Biochemist: A loop proline sits amid the arginine-rich site on our target, a TNase-like domain-containing protein from Alphaproteobacteria.

The target sequence is MLSAAPPPAIVCERPWVIDGDTISCRNLPARVRIVGIDAPELPGHCNPGRRCTPGNGGAAKRALIAMVRGGRVTLRPQGRDAYGRLLARVSVNGVDVSCRMVALGHAVYRYAPIRC

The starting nanobody, numbered sequentially like the target, is DVQLVESGGGLVQPGGSLRLSCAASGFTSDDYAMGWFRQAPGKEREFIGAINWASGITFYAVSVKGRFTISRDNSKNTLYLQMNSLRPEDTAVYYCAAWGWRGDYEDGADYWGQGTLVTVSS

Co-folded model of the target and the binder:
Amino acid sequence: MLSAAPPPAIVCERPWVIDGDTISCRNLPARVRIVGIDAPELPGHCNPGRRCTPGNGGAAKRALIAMVRGGRVTLRPQGRDAYGRLLARVSVNGVDVSCRMVALGHAVYRYAPIRC
Amino acid sequence: DVQLVESGGGLVQPGGSLRLSCAASGFTSDDYAMGWFRQAPGKEREFIGAINWASGITFYAVSVKGRFTISRDNSKNTLYLQMNSLRPEDTAVYYCAAWGWRGDYEDGADYWGQGTLVTVSS
Repeated sequence: MLSAAPPPAIVCERPWVIDGDTISCRNLPARVRIVGIDAPELPGHCNPGRRCTPGNGGAAKRALIAMVRGGRVTLRPQGRDAYGRLLARVSVNGVDVSCRMVALGHAVYRYAPIRC
Repeated sequence: DVQLVESGGGLVQPGGSLRLSCAASGFTSDDYAMGWFRQAPGKEREFIGAINWASGITFYAVSVKGRFTISRDNSKNTLYLQMNSLRPEDTAVYYCAAWGWRGDYEDGADYWGQGTLVTVSS
């Protein structure tokens, strides 16, 4: 019977919210893209040719700020994108941020499928 | 005020090794990361790897993992890229880049060097 260890979690120290689906961590050499979702962009940040999620990017950013201030932020890495960002599932006190942001109406499911 | 100066590029045969350096100046704290990108002719710029300056934690692109090593010398404020087992597809202009922990944009770099050319050819 094979047994797989769960992937190691990384603590995100002093998280800094960039926008509704991207954070940085003081201890990590890469910004973190929160997997499985897309949040509205901040004003002026939807590049031509991209499919940007409609909505209020400032509200999405503020919601994420409130979440990360609420507890211990942990990451479960899943890969990297072409910009070198860490693609990761993000949790605060065990609550999955992707799932919570969609439930609050601040993001939509997009890109990689995720389970909530 | 922040300046990044790369050196160490050149011509190397396939299977060879080369070490790039990036001297950094003008930072007022260790709240930043530094890393390497490359751009081959006709291609978009590609992330290679990065190191958080304070913690020493490194990340690498899958394409170079196991062949390239990022390191730093805090006393010289210098970033290194050791490239081993070089292949012709590693031919590119290599850029040193840096970014602060606090930023306003999704892309990774606030500061860039001018680049150093690495050619891998017989």

Structural biologist: All structures and binding outcomes here are computed, with no experimental support. The nanobody's CDR1 and CDR2 surround that proline, P29, while CDR3 reaches the neighbouring strands.

Biochemist: What does the binder mutant F59→I + E106→W do?

Structural biologist: It is a poorer predicted binder than the start. F59 originally rests against target P29, A30, R80 and L86, and E106 pairs with target R85. The mutant cannot be placed reliably, so neither mutation can be singled out.

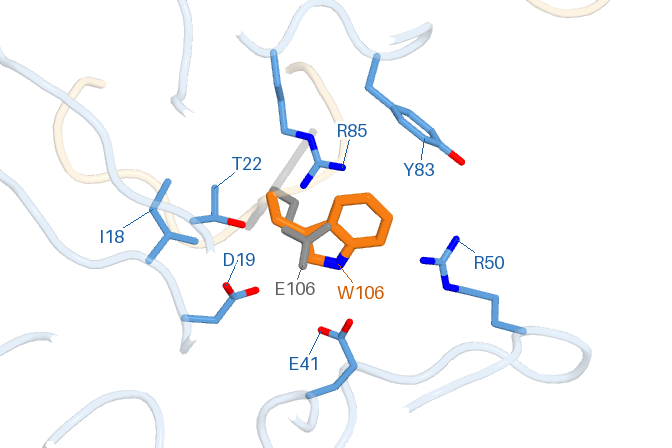
E106→W beside target D19, T22, E41 and R85, with the old side chain gray, the new orange and target residues blue. Only one of the repeated predictions is pictured each time, with dashes for its possible hydrogen bonds; the discussion ignores those that don't recur across predictions.

Biochemist: And Y105→Q + E106→A, in CDR3?

Structural biologist: The pair is predicted to improve binding and is carried forward. Position 105 keeps its backbone hydrogen bond to target R31. A106 still touches target T22 and trades the R85 salt bridge for a backbone hydrogen bond, while binder D107 gains a bond to target N47. Removing a negative charge near target D19, D21 and E41 plausibly relieves repulsion, though neither mutation is tested alone.

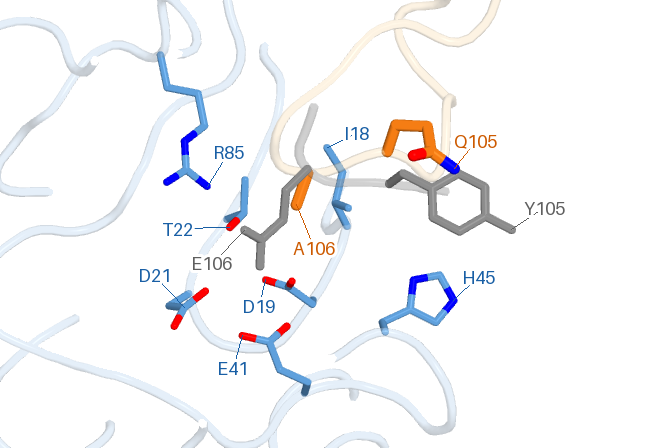
Y105→Q + E106→A with target D19, D21, T22, E41 and R85.

Biochemist: What about R102→G?

Structural biologist: That mutant is less likely to bind, by the model. The CDR3 arginine lies against target W16, which glycine hardly reaches. The indole ring probably benefits from a side chain covering it.

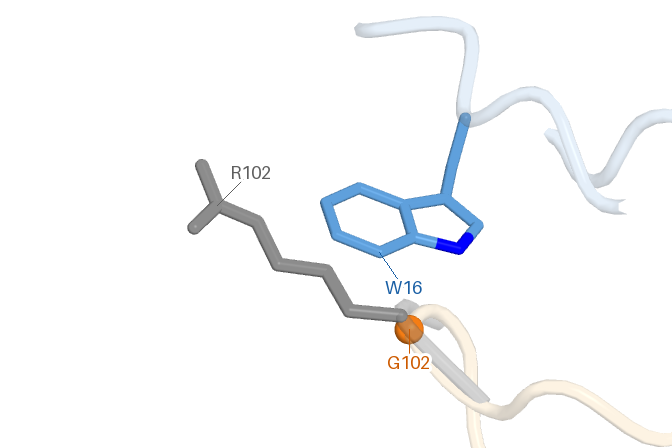
R102→G beside target W16.

Biochemist: How does A33→S fare, in CDR1?

Structural biologist: It is a better predicted binder and becomes the best design so far. Both small residues sit against target P29. A backbone hydrogen bond to target R31 passes from binder G100 to G108, and the bond to target N47 disappears. These contacts don't clearly explain the gain.

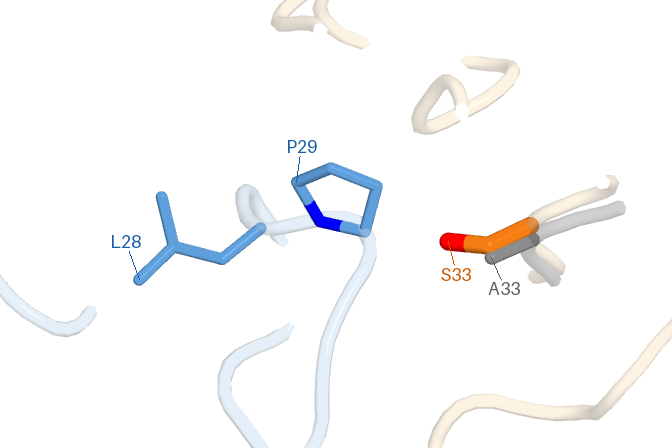
A33→S with target L28 and P29.

Biochemist: What happens with D31→Q?

Structural biologist: Predicted binding is about the same, so D31 stays. Its salt bridge with target R26 gives way to simple packing. Binder D30 also pairs with R26, which may make this charge dispensable.

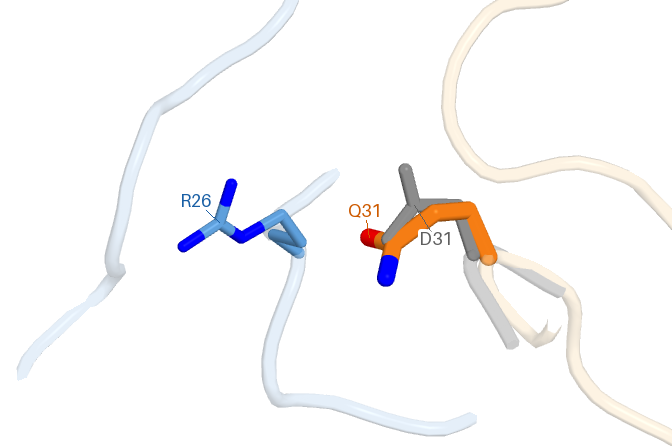
D31→Q beside target R26.

Biochemist: And Q105→D?

Structural biologist: The model sees little difference, and Q105 remains. Tyrosine, glutamine and aspartate all bond to target R31 through their backbone, which probably explains the tolerance.

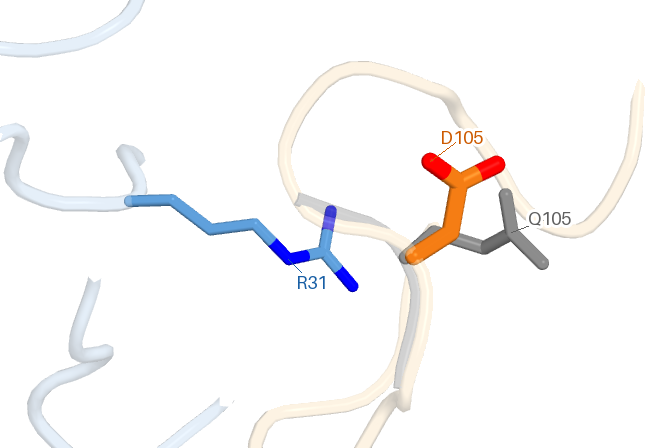
Q105→D beside target R31.

Biochemist: What does W101→T do?

Structural biologist: It leaves predicted binding roughly unchanged, and is not adopted. The tryptophan spreads over target R14, W16, S24, C25 and R26 and bonds to the R14 backbone. Threonine retains only the bond from its own backbone to target S24. That main-chain link may matter more than the large ring.

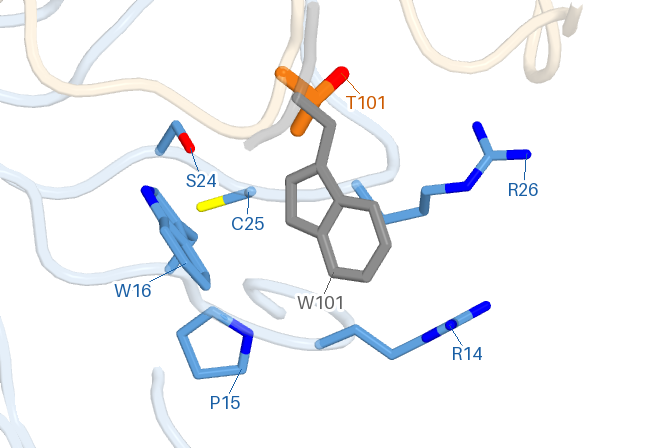
W101→T with target R14, W16, S24 and R26.

Biochemist: How about S33→T?

Structural biologist: It is predicted to impair binding. Threonine still meets target P29, but binder S55, I57 and W99 lose their packing against N27, L28 and P29 respectively, although F59 gains target G84 and R85. The extra methyl may disturb the fit around this loop.

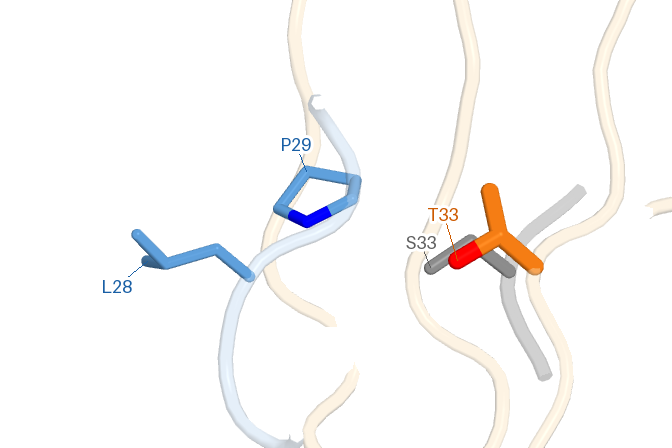
S33→T with target L28 and P29.

Biochemist: And N52→R + W101→Y?

Structural biologist: That is a far poorer predicted binder. Tyrosine reproduces the tryptophan's contacts. In CDR2, however, N52 hydrogen-bonds to the backbone of target R26 and L28, whereas arginine loses the L28 bond and brings positive charge near R26. Binder S55 also lets go of target N27. This points to position 52 without isolating it.

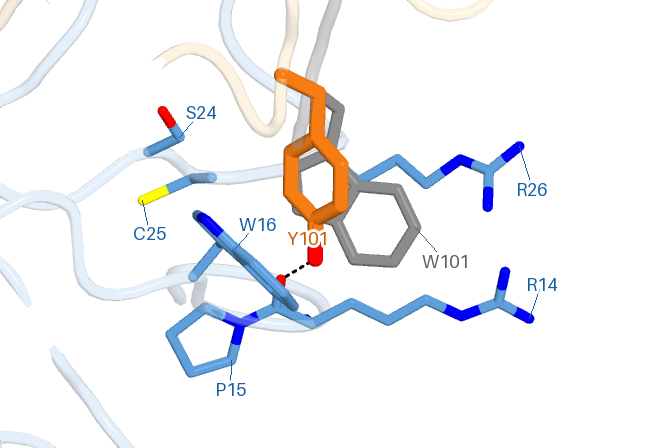
W101→Y with target R14, W16, S24 and R26.

Biochemist: What comes of I57→D + A106→P?

Structural biologist: By the model, it is much less likely to bind. Isoleucine covers target L28 and P29, while aspartate only grazes R80. Proline loses alanine's contacts with target T22 and R85. The binder shifts, breaking the links from its D31 and S55 to target R26 and N27. Lost hydrophobic packing and a constrained backbone could both contribute.

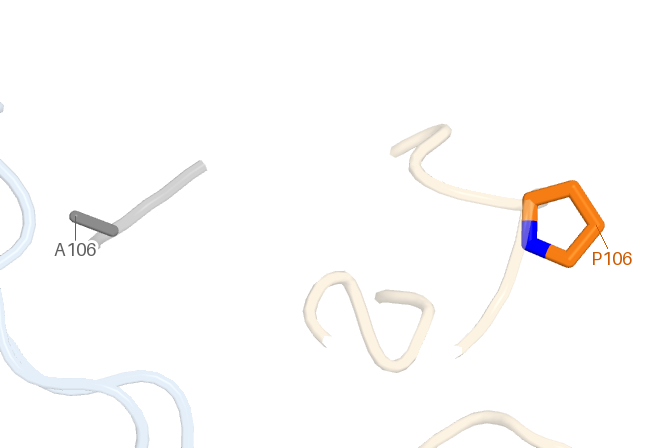
A106→P, with the old binder overlaid on the new pose and no target residue near enough to draw.

Biochemist: And N52→D alone?

Structural biologist: It is predicted to impair binding severely, and no dependable bound arrangement emerges. Aspartate has nearly asparagine's shape but lacks its amide hydrogens, so I infer that the target backbone at R26 and L28 needs a precisely placed donor.

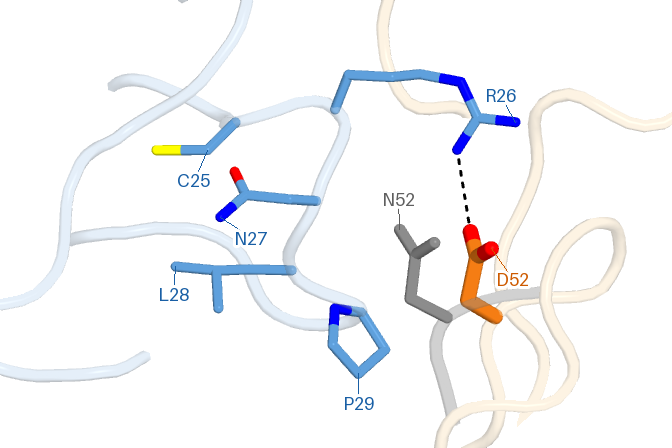
N52→D with target R26, N27, L28 and P29.

Biochemist: What about D110→M, late in CDR3?

Structural biologist: It is a poorer predicted binder. Aspartate only brushes target R31, and methionine makes no lasting contact. Binder W99 exchanges packing on target P29 and R31 for a bond to the P29 backbone, and W101 loses its bond to target R14. D110 may help indirectly, by positioning CDR3.

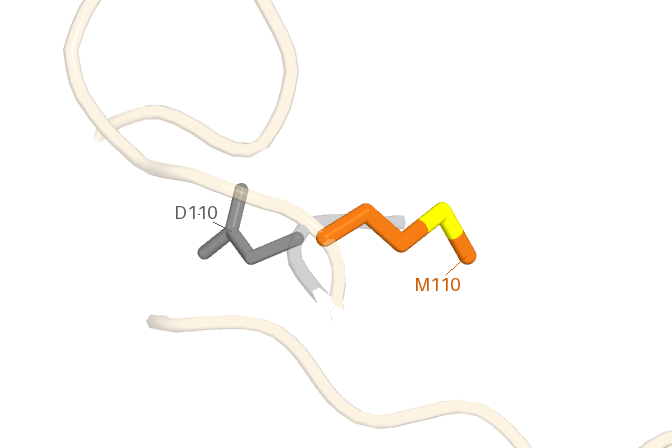
D110→M, with the old binder overlaid on the new pose and no target residue within drawing range.

Biochemist: How does S33→V + D110→Y compare?

Structural biologist: The model makes it less likely to bind than the best design so far. The nanobody docks differently: position 33 leaves target P29 for Q78, and position 110 leaves R31 to skim P8 and R76. Either mutation could be responsible.

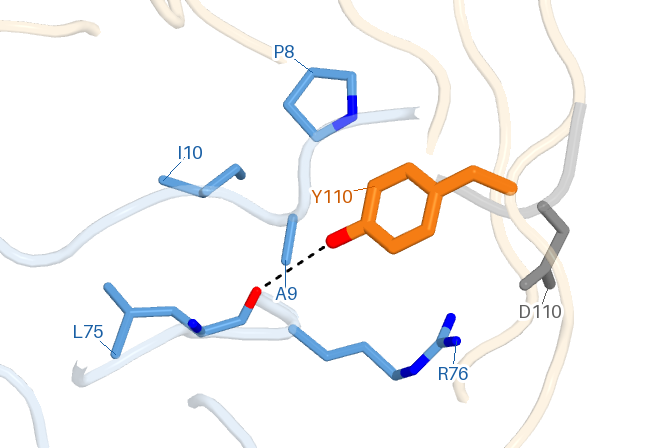
D110→Y near target P8 and R76, with the old binder overlaid on the new pose.

Biochemist: And R102→L + D110→E?

Structural biologist: Together they are predicted to impair binding. Leucine still covers target W16 and adds a backbone bond to R31, but E110 has no stable partner and the pose shifts. Binder W99 and W101 change as they do with D110→M, hinting that charge alone is insufficient at 110.

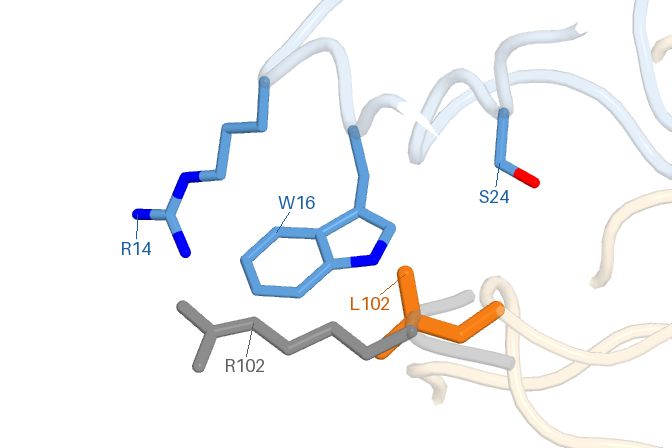
R102→L with target R14, W16 and S24.

Biochemist: What of N52→R + R102→Y?

Structural biologist: This is a much poorer predicted binder. Tyrosine maintains the contact with target W16, while R52 again sits near the like-charged target R26 and loses L28. Binder S55 and I57 release target N27 and L28. The same pattern in both R52 mutants implicates that arginine.

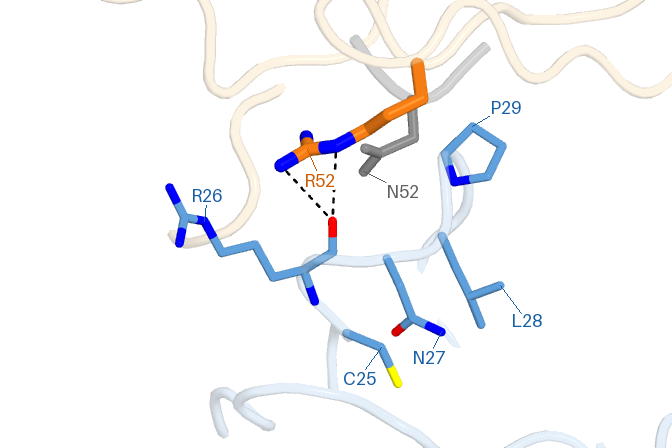
N52→R with target R26, N27, L28 and P29.

Biochemist: And I51→F, in CDR2?

Structural biologist: It is about as likely to bind, by the model, so I51 stays. Either residue scarcely reaches target P29, suggesting that added bulk has little to act on.

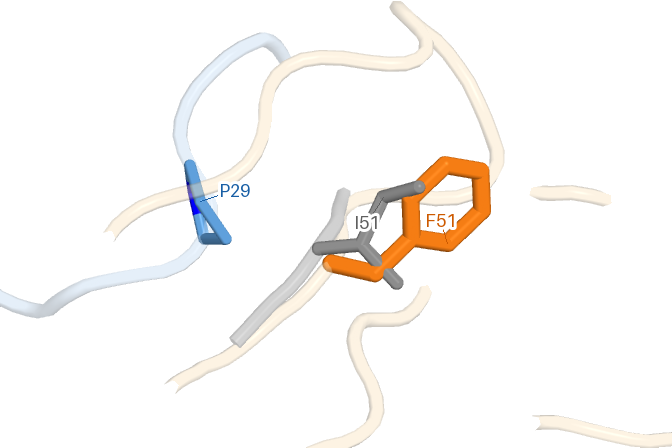
I51→F beside target P29.

Biochemist: What does R102→K do?

Structural biologist: Predicted binding holds level, and R102 is retained. Lysine also lies against target W16 and avoids arginine's close approach to target R14, with no evident benefit. Given the glycine result, covering W16 seems the more important job.

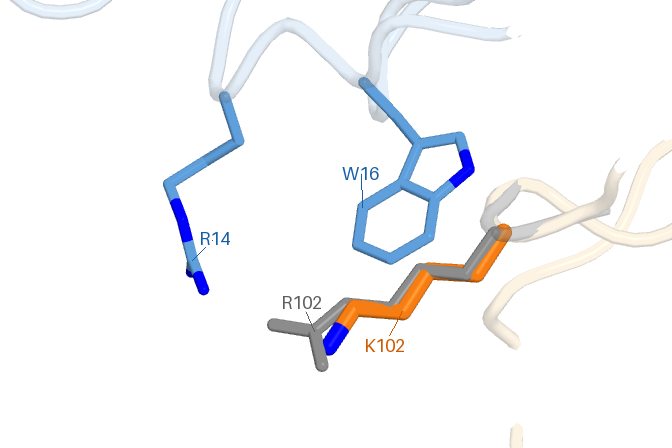
R102→K with target R14 and W16.

Biochemist: And S33→T + S55→T?

Structural biologist: That pair is predicted to impair binding. T55 preserves serine's contacts with target N27, and T33 still touches P29. Yet binder N52, I57 and W99 lose packing along that loop, much as with S33→T alone, so position 33 is the likelier cause.

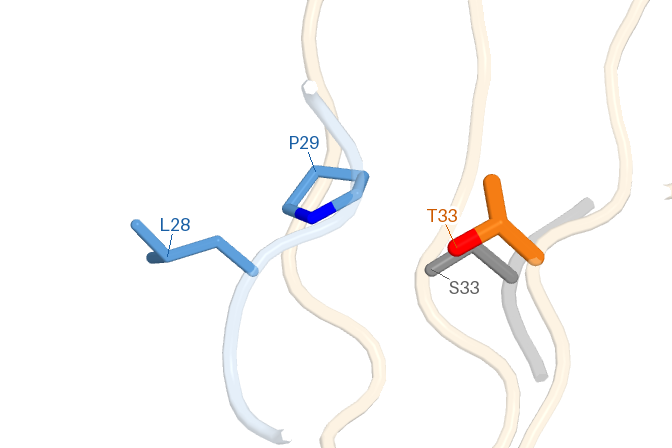
S33→T in the double mutant, with target L28 and P29.

Biochemist: Which design comes out best overall?

Structural biologist: The one carrying A33→S + Y105→Q + E106→A. It is a far better predicted binder than the start, with moderate confidence in its modelled interface.

Its sequence is DVQLVESGGGLVQPGGSLRLSCAASGFTSDDYSMGWFRQAPGKEREFIGAINWASGITFYAVSVKGRFTISRDNSKNTLYLQMNSLRPEDTAVYYCAAWGWRGDQADGADYWGQGTLVTVSS

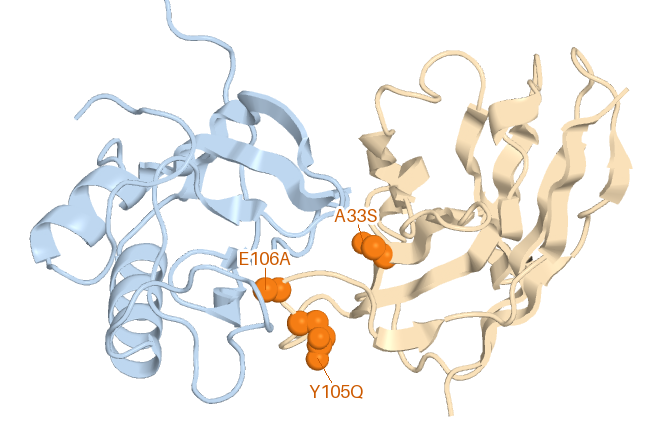
The whole final complex, with the target pale blue, the binder pale orange and side chains that differ from the start as orange spheres.

Biochemist: So what does this target want from a binder?

Structural biologist: The predictions favor a close fit around the target loop from R26 to P29. On the binder, that means asparagine at 52 to bond with the backbone, a small serine at 33, and probably hydrophobic residues at 57 and 59, though those change only in paired mutations.

In CDR3, they favor a long side chain at 102 over target W16, aspartate at 110, and probably a small neutral residue at 106, beside the target's acidic cluster. Binder positions 31, 51, 101 and 105 tolerate the single mutations tried. Despite the site's arginines, negative charge is no general remedy: the predictions argue against aspartate or arginine at 52, branching at 33, glycine at 102, and aspartate at 57 combined with proline at 106.